# Editing an antibody Fv against a Mucorales kinase subunit

The target is the cAMP-dependent protein kinase catalytic subunit from Mucorales, and the sequence used here may be just one domain of it.

Target sequence: MSSNYIVTFKKDTPDHVIEEEVKKVEQSGCTIKHRYNAAIKGFSVEVPDEHVSTLSFKGEHVNGVEADGEVTTQGKALLQ

Starting antibody Fv: VH: QVQLQESGPGLVKPSQTLSLTCSFSGFSVNSNLFVIGWIRQPSGKGLEWLATIFFYDDKLYNPSLKSRLTISKDTSKNQVSLKITSVTAADTAVYFCARSKSIYKFYWGQGTLVTVSS VL: DIQMTQSTSSLSASVGDRVTITCRASQRVGDALAWYQQKPGKAVKLLIYYASELESGVPSRFSGSGSGTDYTLTISSLQQEDFATYFCQQLWSDPLTFGQGTKLEIK

Backbone model:
Amino acid sequence: MSSNYIVTFKKDTPDHVIEEEVKKVEQSGCTIKHRYNAAIKGFSVEVPDEHVSTLSFKGEHVNGVEADGEVTTQGKALLQ
Amino acid sequence: QVQLQESGPGLVKPSQTLSLTCSFSGFSVNSNLFVIGWIRQPSGKGLEWLATIFFYDDKLYNPSLKSRLTISKDTSKNQVSLKITSVTAADTAVYFCARSKSIYKFYWGQGTLVTVSS
Amino acid sequence: DIQMTQSTSSLSASVGDRVTITCRASQRVGDALAWYQQKPGKAVKLLIYYASELESGVPSRFSGSGSGTDYTLTISSLQQEDFATYFCQQLWSDPLTFGQGTKLEIK
Repeated sequence: MSSNYIVTFKKDTPDHVIEEEVKKVEQSGCTIKHRYNAAIKGFSVEVPDEHVSTLSFKGEHVNGVEADGEVTTQGKALLQ
Repeated sequence: QVQLQESGPGLVKPSQTLSLTCSFSGFSVNSNLFVIGWIRQPSGKGLEWLATIFFYDDKLYNPSLKSRLTISKDTSKNQVSLKITSVTAADTAVYFCARSKSIYKFYWGQGTLVTVSS
Repeated sequence: DIQMTQSTSSLSASVGDRVTITCRASQRVGDALAWYQQKPGKAVKLLIYYASELESGVPSRFSGSGSGTDYTLTISSLQQEDFATYFCQQLWSDPLTFGQGTKLEIK
């Protein structure tokens, strides 16, 4: 099972910080679905339940994390 | 469930300031990740994005109009407003507010016609 | 600014026709592209997001495709309620910009 999330970054976040976060997420076995570069900067990501415990979207530059559709019980841990 | 309603003056004289209000039900203007934008459409013409306001009160303006636009939110009334100064006949349009449900998914209000005429 | 061009401003078609509306971006916008339907006196309705994803409640006869700079909206079998104006919008770069619109009229 997997869940989808939208992770957004603060307006003035340097591009390389966002790219490093993308790399961490992909290296954790998750799939980047879309990139956002306009009024909102960030990405959407699919996270399998087995990878939830290895991830955190709580960095200083993160503006927010929101569910993109239904999330599993396990996946709710990433919506802090 | 979520509803957006624009309200405006209908008629505004040239050189005056046009004030528009977008009212919401079903969510708060302080909801995380949500953005509110204003779009206009002159009669028989295309759509033009005017301004965006974020939960954290950052604002983006269309550069061609930036000097004349002010977007703001009123959390106590759950409203977003747009002001356009020094209006001319070129500002006659239907004005829409829109909110994102998620990124790239904008939902629009019904629109309100504003006519700039002596 | 990214310019969005819909080269056809008006298109005549009959019920049952397959209709294709095109939109070209002045630079690459990836999947940051949406299609909207506008009817007089009605709210603008989202049809397609992420270039090819169908919004909930939109009939399956609508589809979107494209990559790079060239995008299409297709209506596979035109219905009476589909006569409207259609806009593309890029969401890759600020300011967000729209195509000029393509009015689909009954033949």

HC and LC mark the antibody's heavy and light chains, each numbered sequentially. All structures and binding effects described here are computed, and none is measured.

## The site

The target's strands present Ile6, Thr8, the stretch from Lys33 to Tyr36, and Asn63, Gly64 and Glu66. Its loops add Lys11, Asp68 and the run of Asn37, Ala38, Ala39 and Ile40.

In the starting model, the heavy chain covers the nonpolar side chains of target Ile6, Ala39 and Ile40, while the light chain lies along target His34 to Ala39. Both chains touch target Tyr36. Each round edits the best design so far, the incumbent, and is compared with it.

## Round 1: HC S102K

HC Ser102, in CDR-H3, grazes target Ile6 and Asp68. With lysine here, the predicted binding is about unchanged relative to the incumbent.

The lysine forms a salt bridge with target Asp68, but the cost of stripping water from the charges may offset it in this setting. The starting design stays.

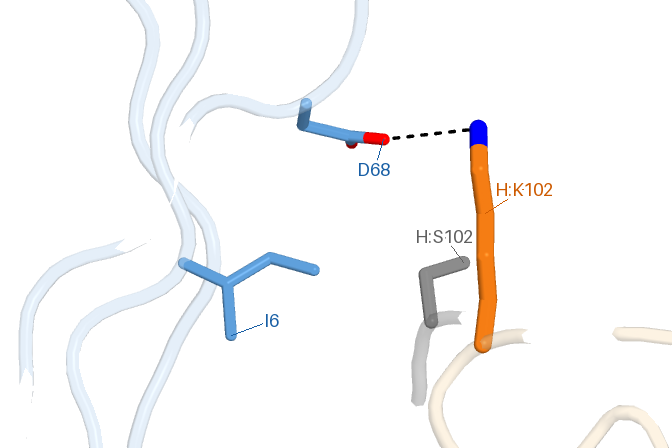
HC S102K, with the old side chain in gray, the new one in orange, and target Ile6 and Asp68 in blue. The close-ups each come from a single predicted structure, whose polar contacts are dashed; the description keeps to bonds found in a majority of the models.

## Round 2: HC S102F + LC W92A

HC Ser102 becomes phenylalanine. Alanine replaces LC Trp92 in CDR-L3, which rests against target Arg35 and Asn37 and shares a backbone hydrogen bond with Ala38. Versus the incumbent, this variant is predicted to be by far the weaker binder.

No reliable pose emerges. Lost tryptophan packing or crowding by the phenylalanine could be responsible, and both edits are dropped.

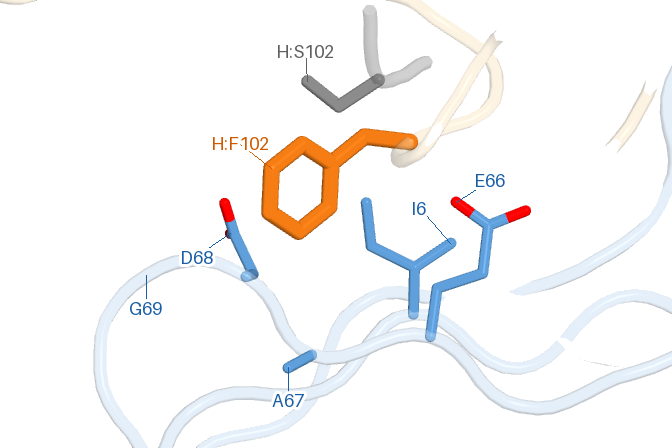
HC S102F beside target Ile6, Glu66 and Asp68.

## Round 3: LC W92Y

Tyrosine offers a smaller aromatic ring where LC Trp92 meets target Arg35 and Asn37. This binder is expected to bind less avidly than the incumbent.

Its placement is uncertain, but a single ring may be unable to cover the surface that the broad indole does. Tryptophan stays.

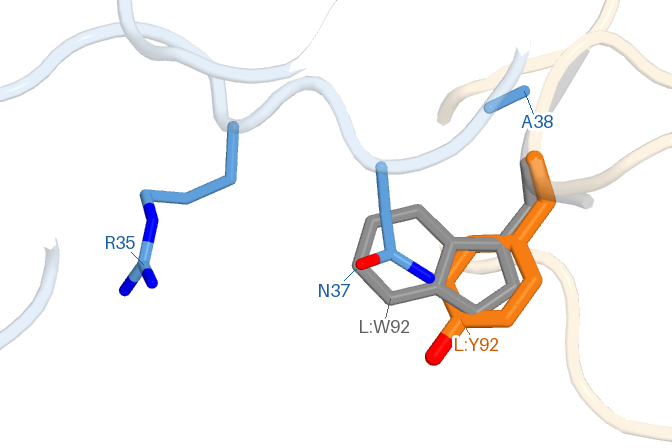
LC W92Y laid onto the earlier design's pose, with target Arg35, Asn37 and Ala38.

## Round 4: HC I103G

HC Ile103, in CDR-H3, nestles against target Ile6, Tyr36 and Ile40. Checked in silico, the change to glycine looks like a downgrade.

The model gives no dependable contacts. Glycine removes the side chain from a hydrophobic patch and loosens the backbone, and either could be costly. The edit is set aside.

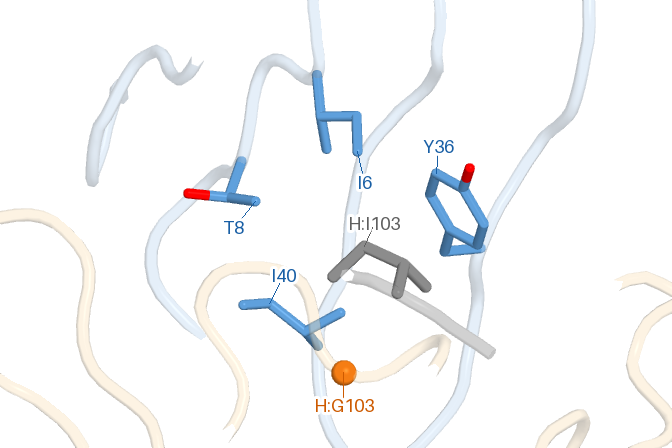
HC I103G near target Ile6, Thr8, Tyr36 and Ile40.

## Round 5: HC L60D

HC Leu60, in CDR-H2, leans on target Ala39. With aspartate here, the binder is predicted to hold the target less firmly than the incumbent does.

The pose is unresolved. This version of the interface may depend on the small nonpolar contact, or may leave a new charge poorly accommodated. Leucine stays.

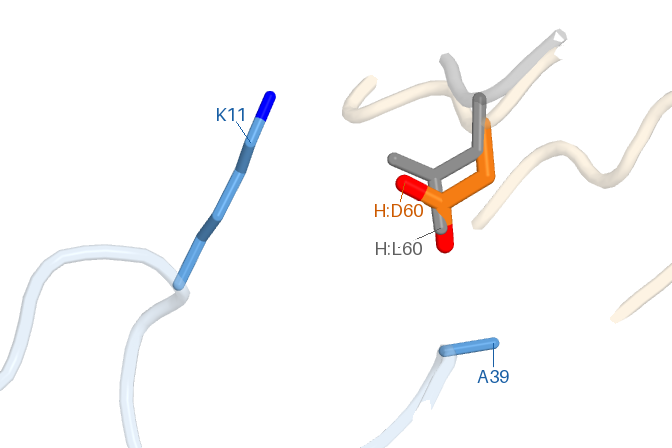
HC L60D laid onto the earlier design's pose, with target Lys11 and Ala39.

## Round 6: HC L33V

HC Leu33, in CDR-H1, spans target Ile6, Thr8 and Glu66. Under the change to valine, the interface is expected to become weaker.

There is no trustworthy pose to inspect. Valine is shorter and branches closer to the backbone, so it probably fits this strand surface less well. The incumbent stands.

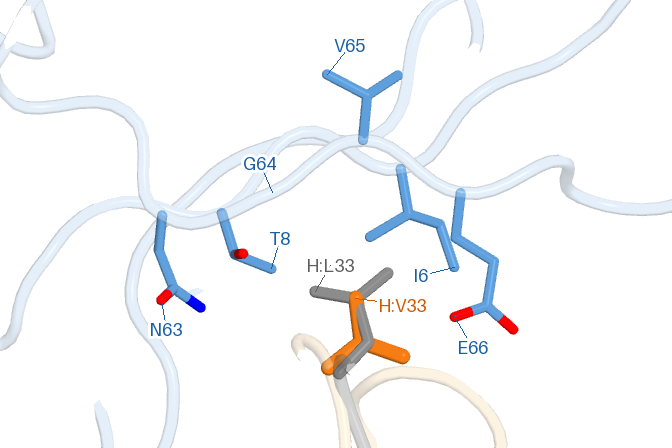
HC L33V near target Ile6, Thr8, Asn63 and Glu66.

## Round 7: HC Y104Q

HC Tyr104, in CDR-H3, lies against target Tyr36. With glutamine here, the computed binding call is greatly improved, and this variant becomes the incumbent.

Glutamine keeps the contact with target Tyr36, while HC Tyr56 leaves target Asn63 and HC Asp58 leaves target Lys11. These contacts do not explain the gain. Possibly the slimmer, flexible side chain fits more easily than a ring.

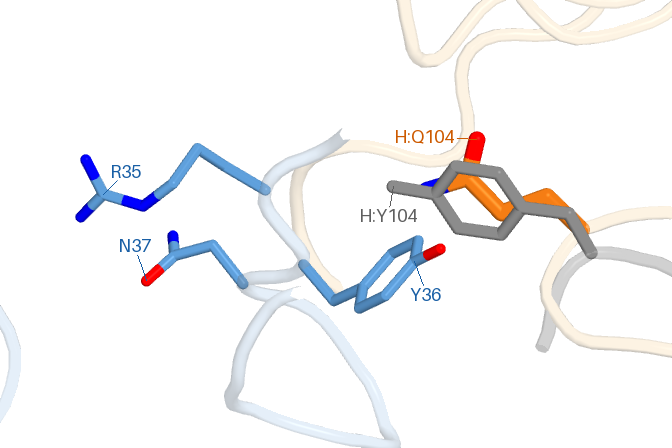
HC Y104Q beside target Arg35, Tyr36 and Asn37.

## Round 8: LC L91F

LC Leu91, in CDR-L3, only brushes target Ala38. Versus the incumbent, the phenylalanine variant is predicted to be a much weaker binder.

The complex cannot be placed with confidence. Since leucine has so little target contact, the larger ring may act by disturbing the antibody's own loop packing. The edit is dropped.

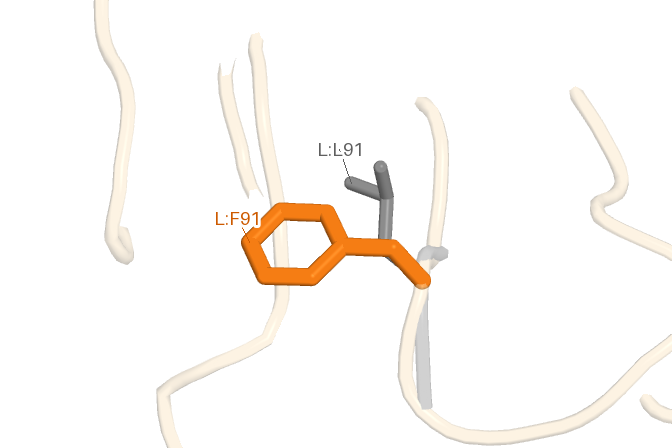
LC L91F laid onto the earlier design's pose, with no target residue close enough to draw.

## Round 9: HC F54I + HC I103P

Isoleucine replaces HC Phe54 in CDR-H2, which covers target Ala39 and Ile40. Proline replaces HC Ile103, which meets target Ile6, Tyr36 and Ile40. This binder is expected to bind more avidly than the incumbent, and both edits carry forward.

HC Ile54 retains target Ile40, and HC Pro103 retains target Ile6 and Tyr36. LC Trp92 loses its backbone hydrogen bond to target Ala38. Contacts alone do not account for the gain. Unlike glycine, proline may stiffen the loop while keeping a nonpolar face, but neither edit is tested alone.

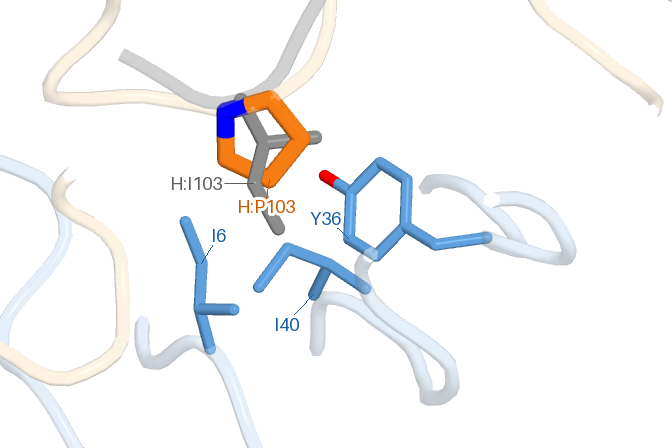
HC I103P with target Ile6, Tyr36 and Ile40.

## Round 10: HC S31R

In the incumbent, HC Ser31 of CDR-H1 hydrogen-bonds to target Glu66. Checked in silico, arginine here looks like a wash.

Despite its complementary charge, arginine finds no lasting partner. HC Asn32 gains a hydrogen bond to target Glu66, and HC Tyr56 packs against and hydrogen-bonds to target Asn63, which may compensate. Serine stays.

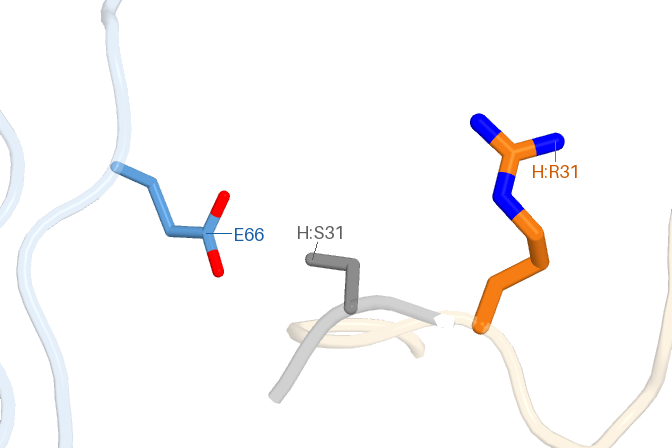
HC S31R near target Glu66.

## Round 11: HC S31K + HC N32S

HC Ser31 and HC Asn32 both hydrogen-bond to target Glu66, the latter through its backbone. With lysine and serine in their places, the binder is predicted to hold the target about as firmly as the incumbent does.

HC Lys31 makes no stable target contact, and HC Ser32 only skims target Glu66. The original bonds may add little over what water provides. Neither edit is kept.

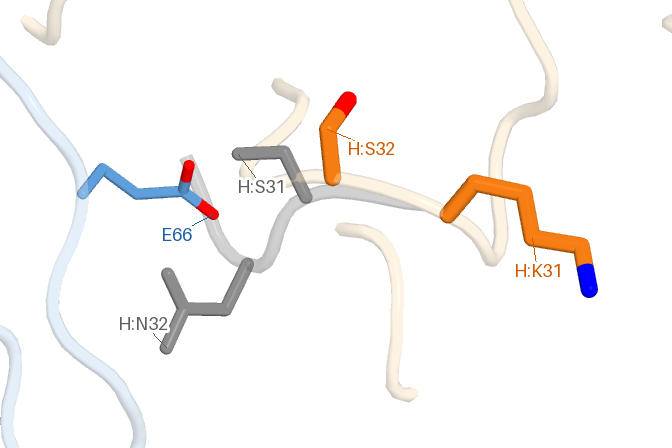
HC S31K + HC N32S near target Glu66, with the old binder laid onto the new pose.

## Round 12: HC L60I + LC L91W

HC Leu60, against target Ala39, becomes isoleucine, and LC Leu91, at the edge of target Ala38, becomes tryptophan. Under these edits, the interface is expected to become much weaker.

HC Ile60 still meets target Ala39, and LC Trp91 grazes target Ala38 and Ala39. HC Asp58 gains a hydrogen bond to the backbone of target Lys11, but CDR-H1 loses its bonds to target Glu66 and its packing against Ile6. Given round 8, bulk at LC position 91 is the likelier cause. Both edits are dropped.

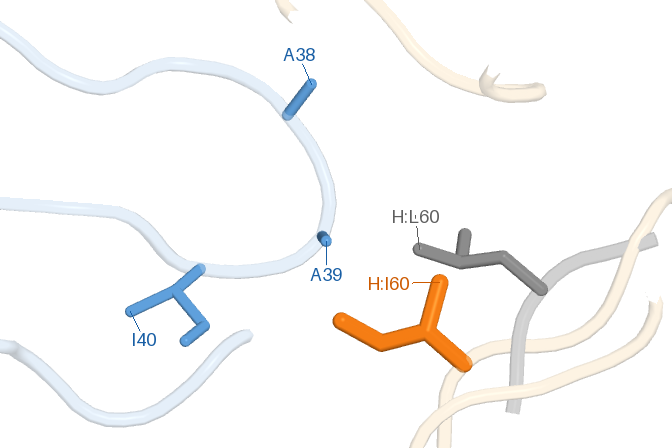
HC L60I beside target Ala38, Ala39 and Ile40.

## Round 13: HC T52I + LC D31S

HC Thr52, in CDR-H2, just reaches target Ala39, while LC Asp31, in CDR-L1, hydrogen-bonds to target His34. With isoleucine and serine respectively, the computed binding call is weakened relative to the incumbent.

HC Ile52 remains marginal, and LC Ser31 lets go of the target. Hydrogen bonds from LC Tyr50 to target Tyr36 and from HC Ser31 to target Glu66 disappear, and HC Pro103 leaves target Ile6. HC Asn32 gains contact with target Glu66, as HC Phe55 does with target Ile40. Losing the histidine bond may matter, though the pairing obscures the cause. The incumbent stands.

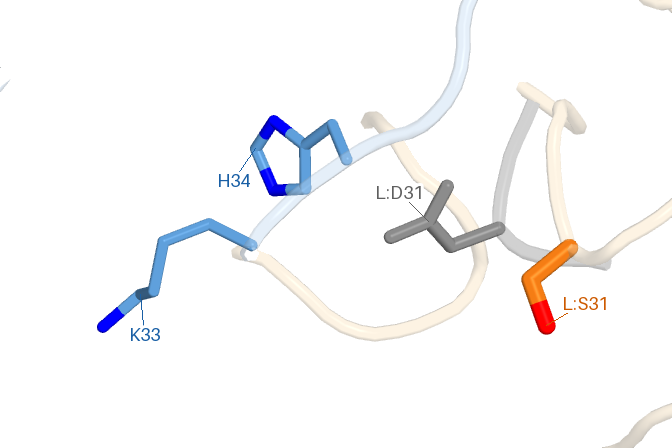
LC D31S near target Lys33 and His34.

## Round 14: HC L60D

HC Leu60 still rests on target Ala39, now in a design carrying HC F54I + I103P + Y104Q. Versus this incumbent, the aspartate variant is predicted to be about an equally good binder.

Aspartate lightly touches target Lys11 and Ala39, and LC Asp94 loses its hydrogen bond to the target backbone at Ala39. The contrast with round 5 suggests that the intervening edits reduce reliance on the leucine. The edit is not adopted.

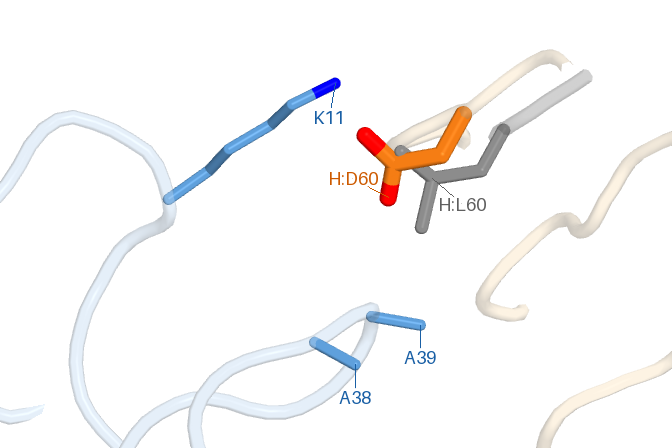
HC L60D with target Lys11, Ala38 and Ala39.

## Round 15: HC L33Y + LC D94L

Tyrosine replaces HC Leu33, which now contacts target Ile6 and Glu66. Leucine replaces LC Asp94 in CDR-L3, which touches target Ala38 and hydrogen-bonds to the backbone of Ala39. This binder is expected to bind less avidly than the incumbent.

HC Tyr33 keeps only target Glu66, and LC Leu94 meets both alanines without the hydrogen bond. HC Phe55 and Tyr56 pick up packing around target Ile40 and Asn63, but CDR-H1 loses its bonds to target Glu66 and LC Trp92 leaves target Tyr36. A poor fit at HC position 33 would agree with round 6, although either edit could contribute. Both are dropped.

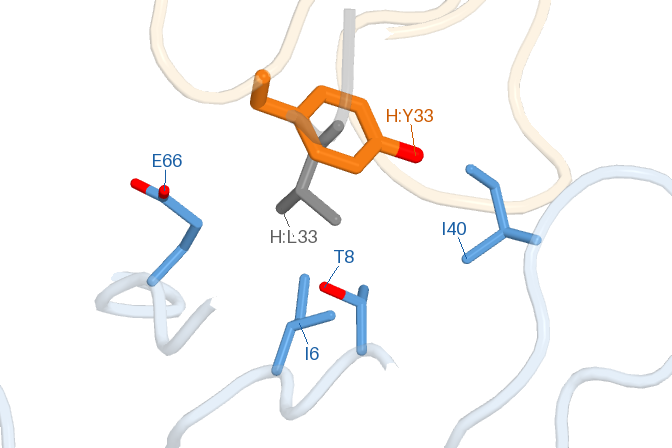
HC L33Y near target Ile6, Thr8, Ile40 and Glu66.

## Round 16: HC S102K

HC Ser102 still grazes target Ile6 and Asp68, and is now followed by proline and glutamine. Checked in silico, lysine here looks like an upgrade, and the variant becomes the incumbent.

The salt bridge to target Asp68 is the same one seen in round 1, so its presence alone cannot explain the difference. The edited loop may position the lysine at a lower cost.

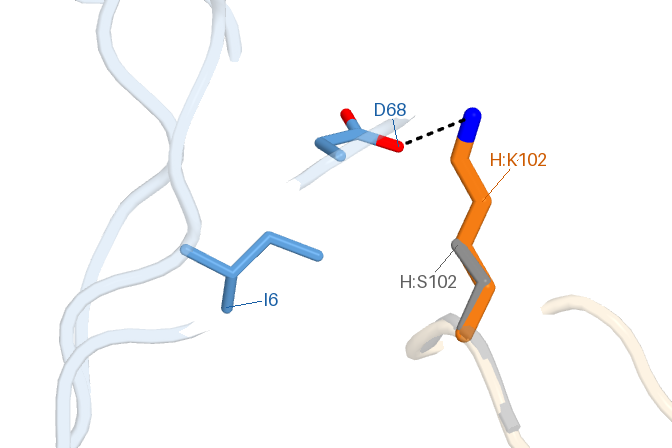
HC S102K beside target Ile6 and Asp68.

## Round 17: HC L60D

With HC Lys102 in place, aspartate again replaces HC Leu60 against target Ala39. The binder is predicted to hold the target about as firmly as the incumbent does.

Aspartate now forms a salt bridge with target Lys11, while LC Asp94 again loses its bond to target Ala39. Gain and loss plausibly cancel, and leucine stays.

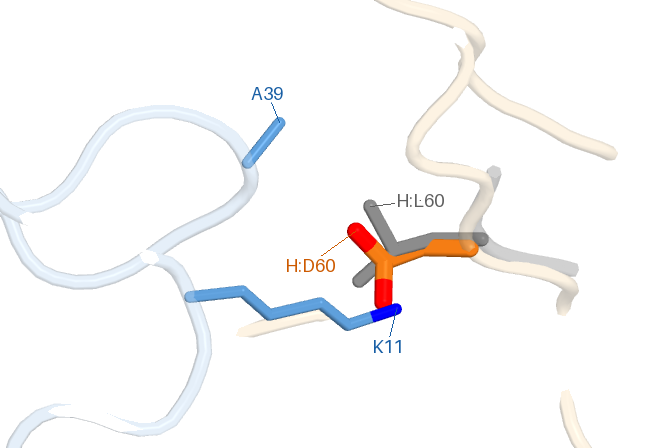
HC L60D with target Lys11 and Ala39.

## The resulting design

The best design overall carries HC F54I + S102K + I103P + Y104Q, with the light chain unchanged. It is predicted to bind far better than the start, and its interface is modelled with confidence.

Final sequence: VH: QVQLQESGPGLVKPSQTLSLTCSFSGFSVNSNLFVIGWIRQPSGKGLEWLATIIFYDDKLYNPSLKSRLTISKDTSKNQVSLKITSVTAADTAVYFCARSKKPQKFYWGQGTLVTVSS VL: DIQMTQSTSSLSASVGDRVTITCRASQRVGDALAWYQQKPGKAVKLLIYYASELESGVPSRFSGSGSGTDYTLTISSLQQEDFATYFCQQLWSDPLTFGQGTKLEIK

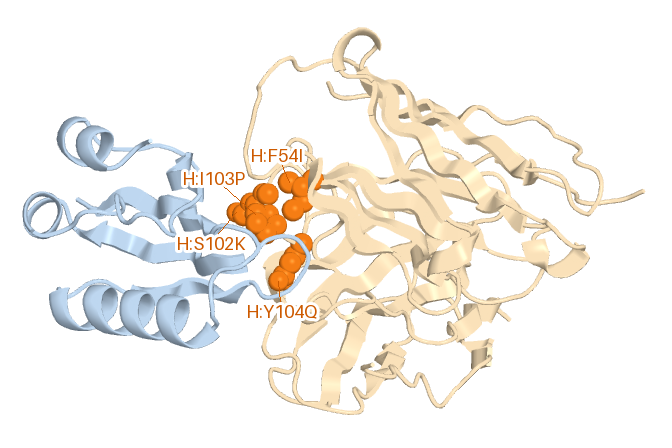
The final complex, with the target in pale blue, the binder in pale orange, and side chains that differ from the start as orange spheres.

## What this target wants from a binder

The predictions favor compact nonpolar side chains over the target's isoleucines: HC Leu33 and Pro103 on target Ile6, and HC Val35 and Ile54 on target Ile40. The proline and isoleucine are supported only as a pair. Target Tyr36 is surrounded by HC Pro103, HC Gln104, LC Tyr50 and LC Trp92, with glutamine strongly preferred to tyrosine at HC position 104.

Around this core, the favored design pairs HC Lys102 with target Asp68, LC Asp31 with target His34, and LC Asp94 with the backbone of target Ala39. Charge matching depends on context: the lysine helps only after the other heavy-chain edits, while variants with a positive charge at HC position 31 or aspartate at HC position 60 show no predicted gain.

The predictions disfavor aromatic bulk at LC position 91, smaller replacements for LC Trp92, glycine at HC position 103 and valine at HC position 33. Removing either of those light-chain aspartates also looks risky, though that evidence comes only from paired edits.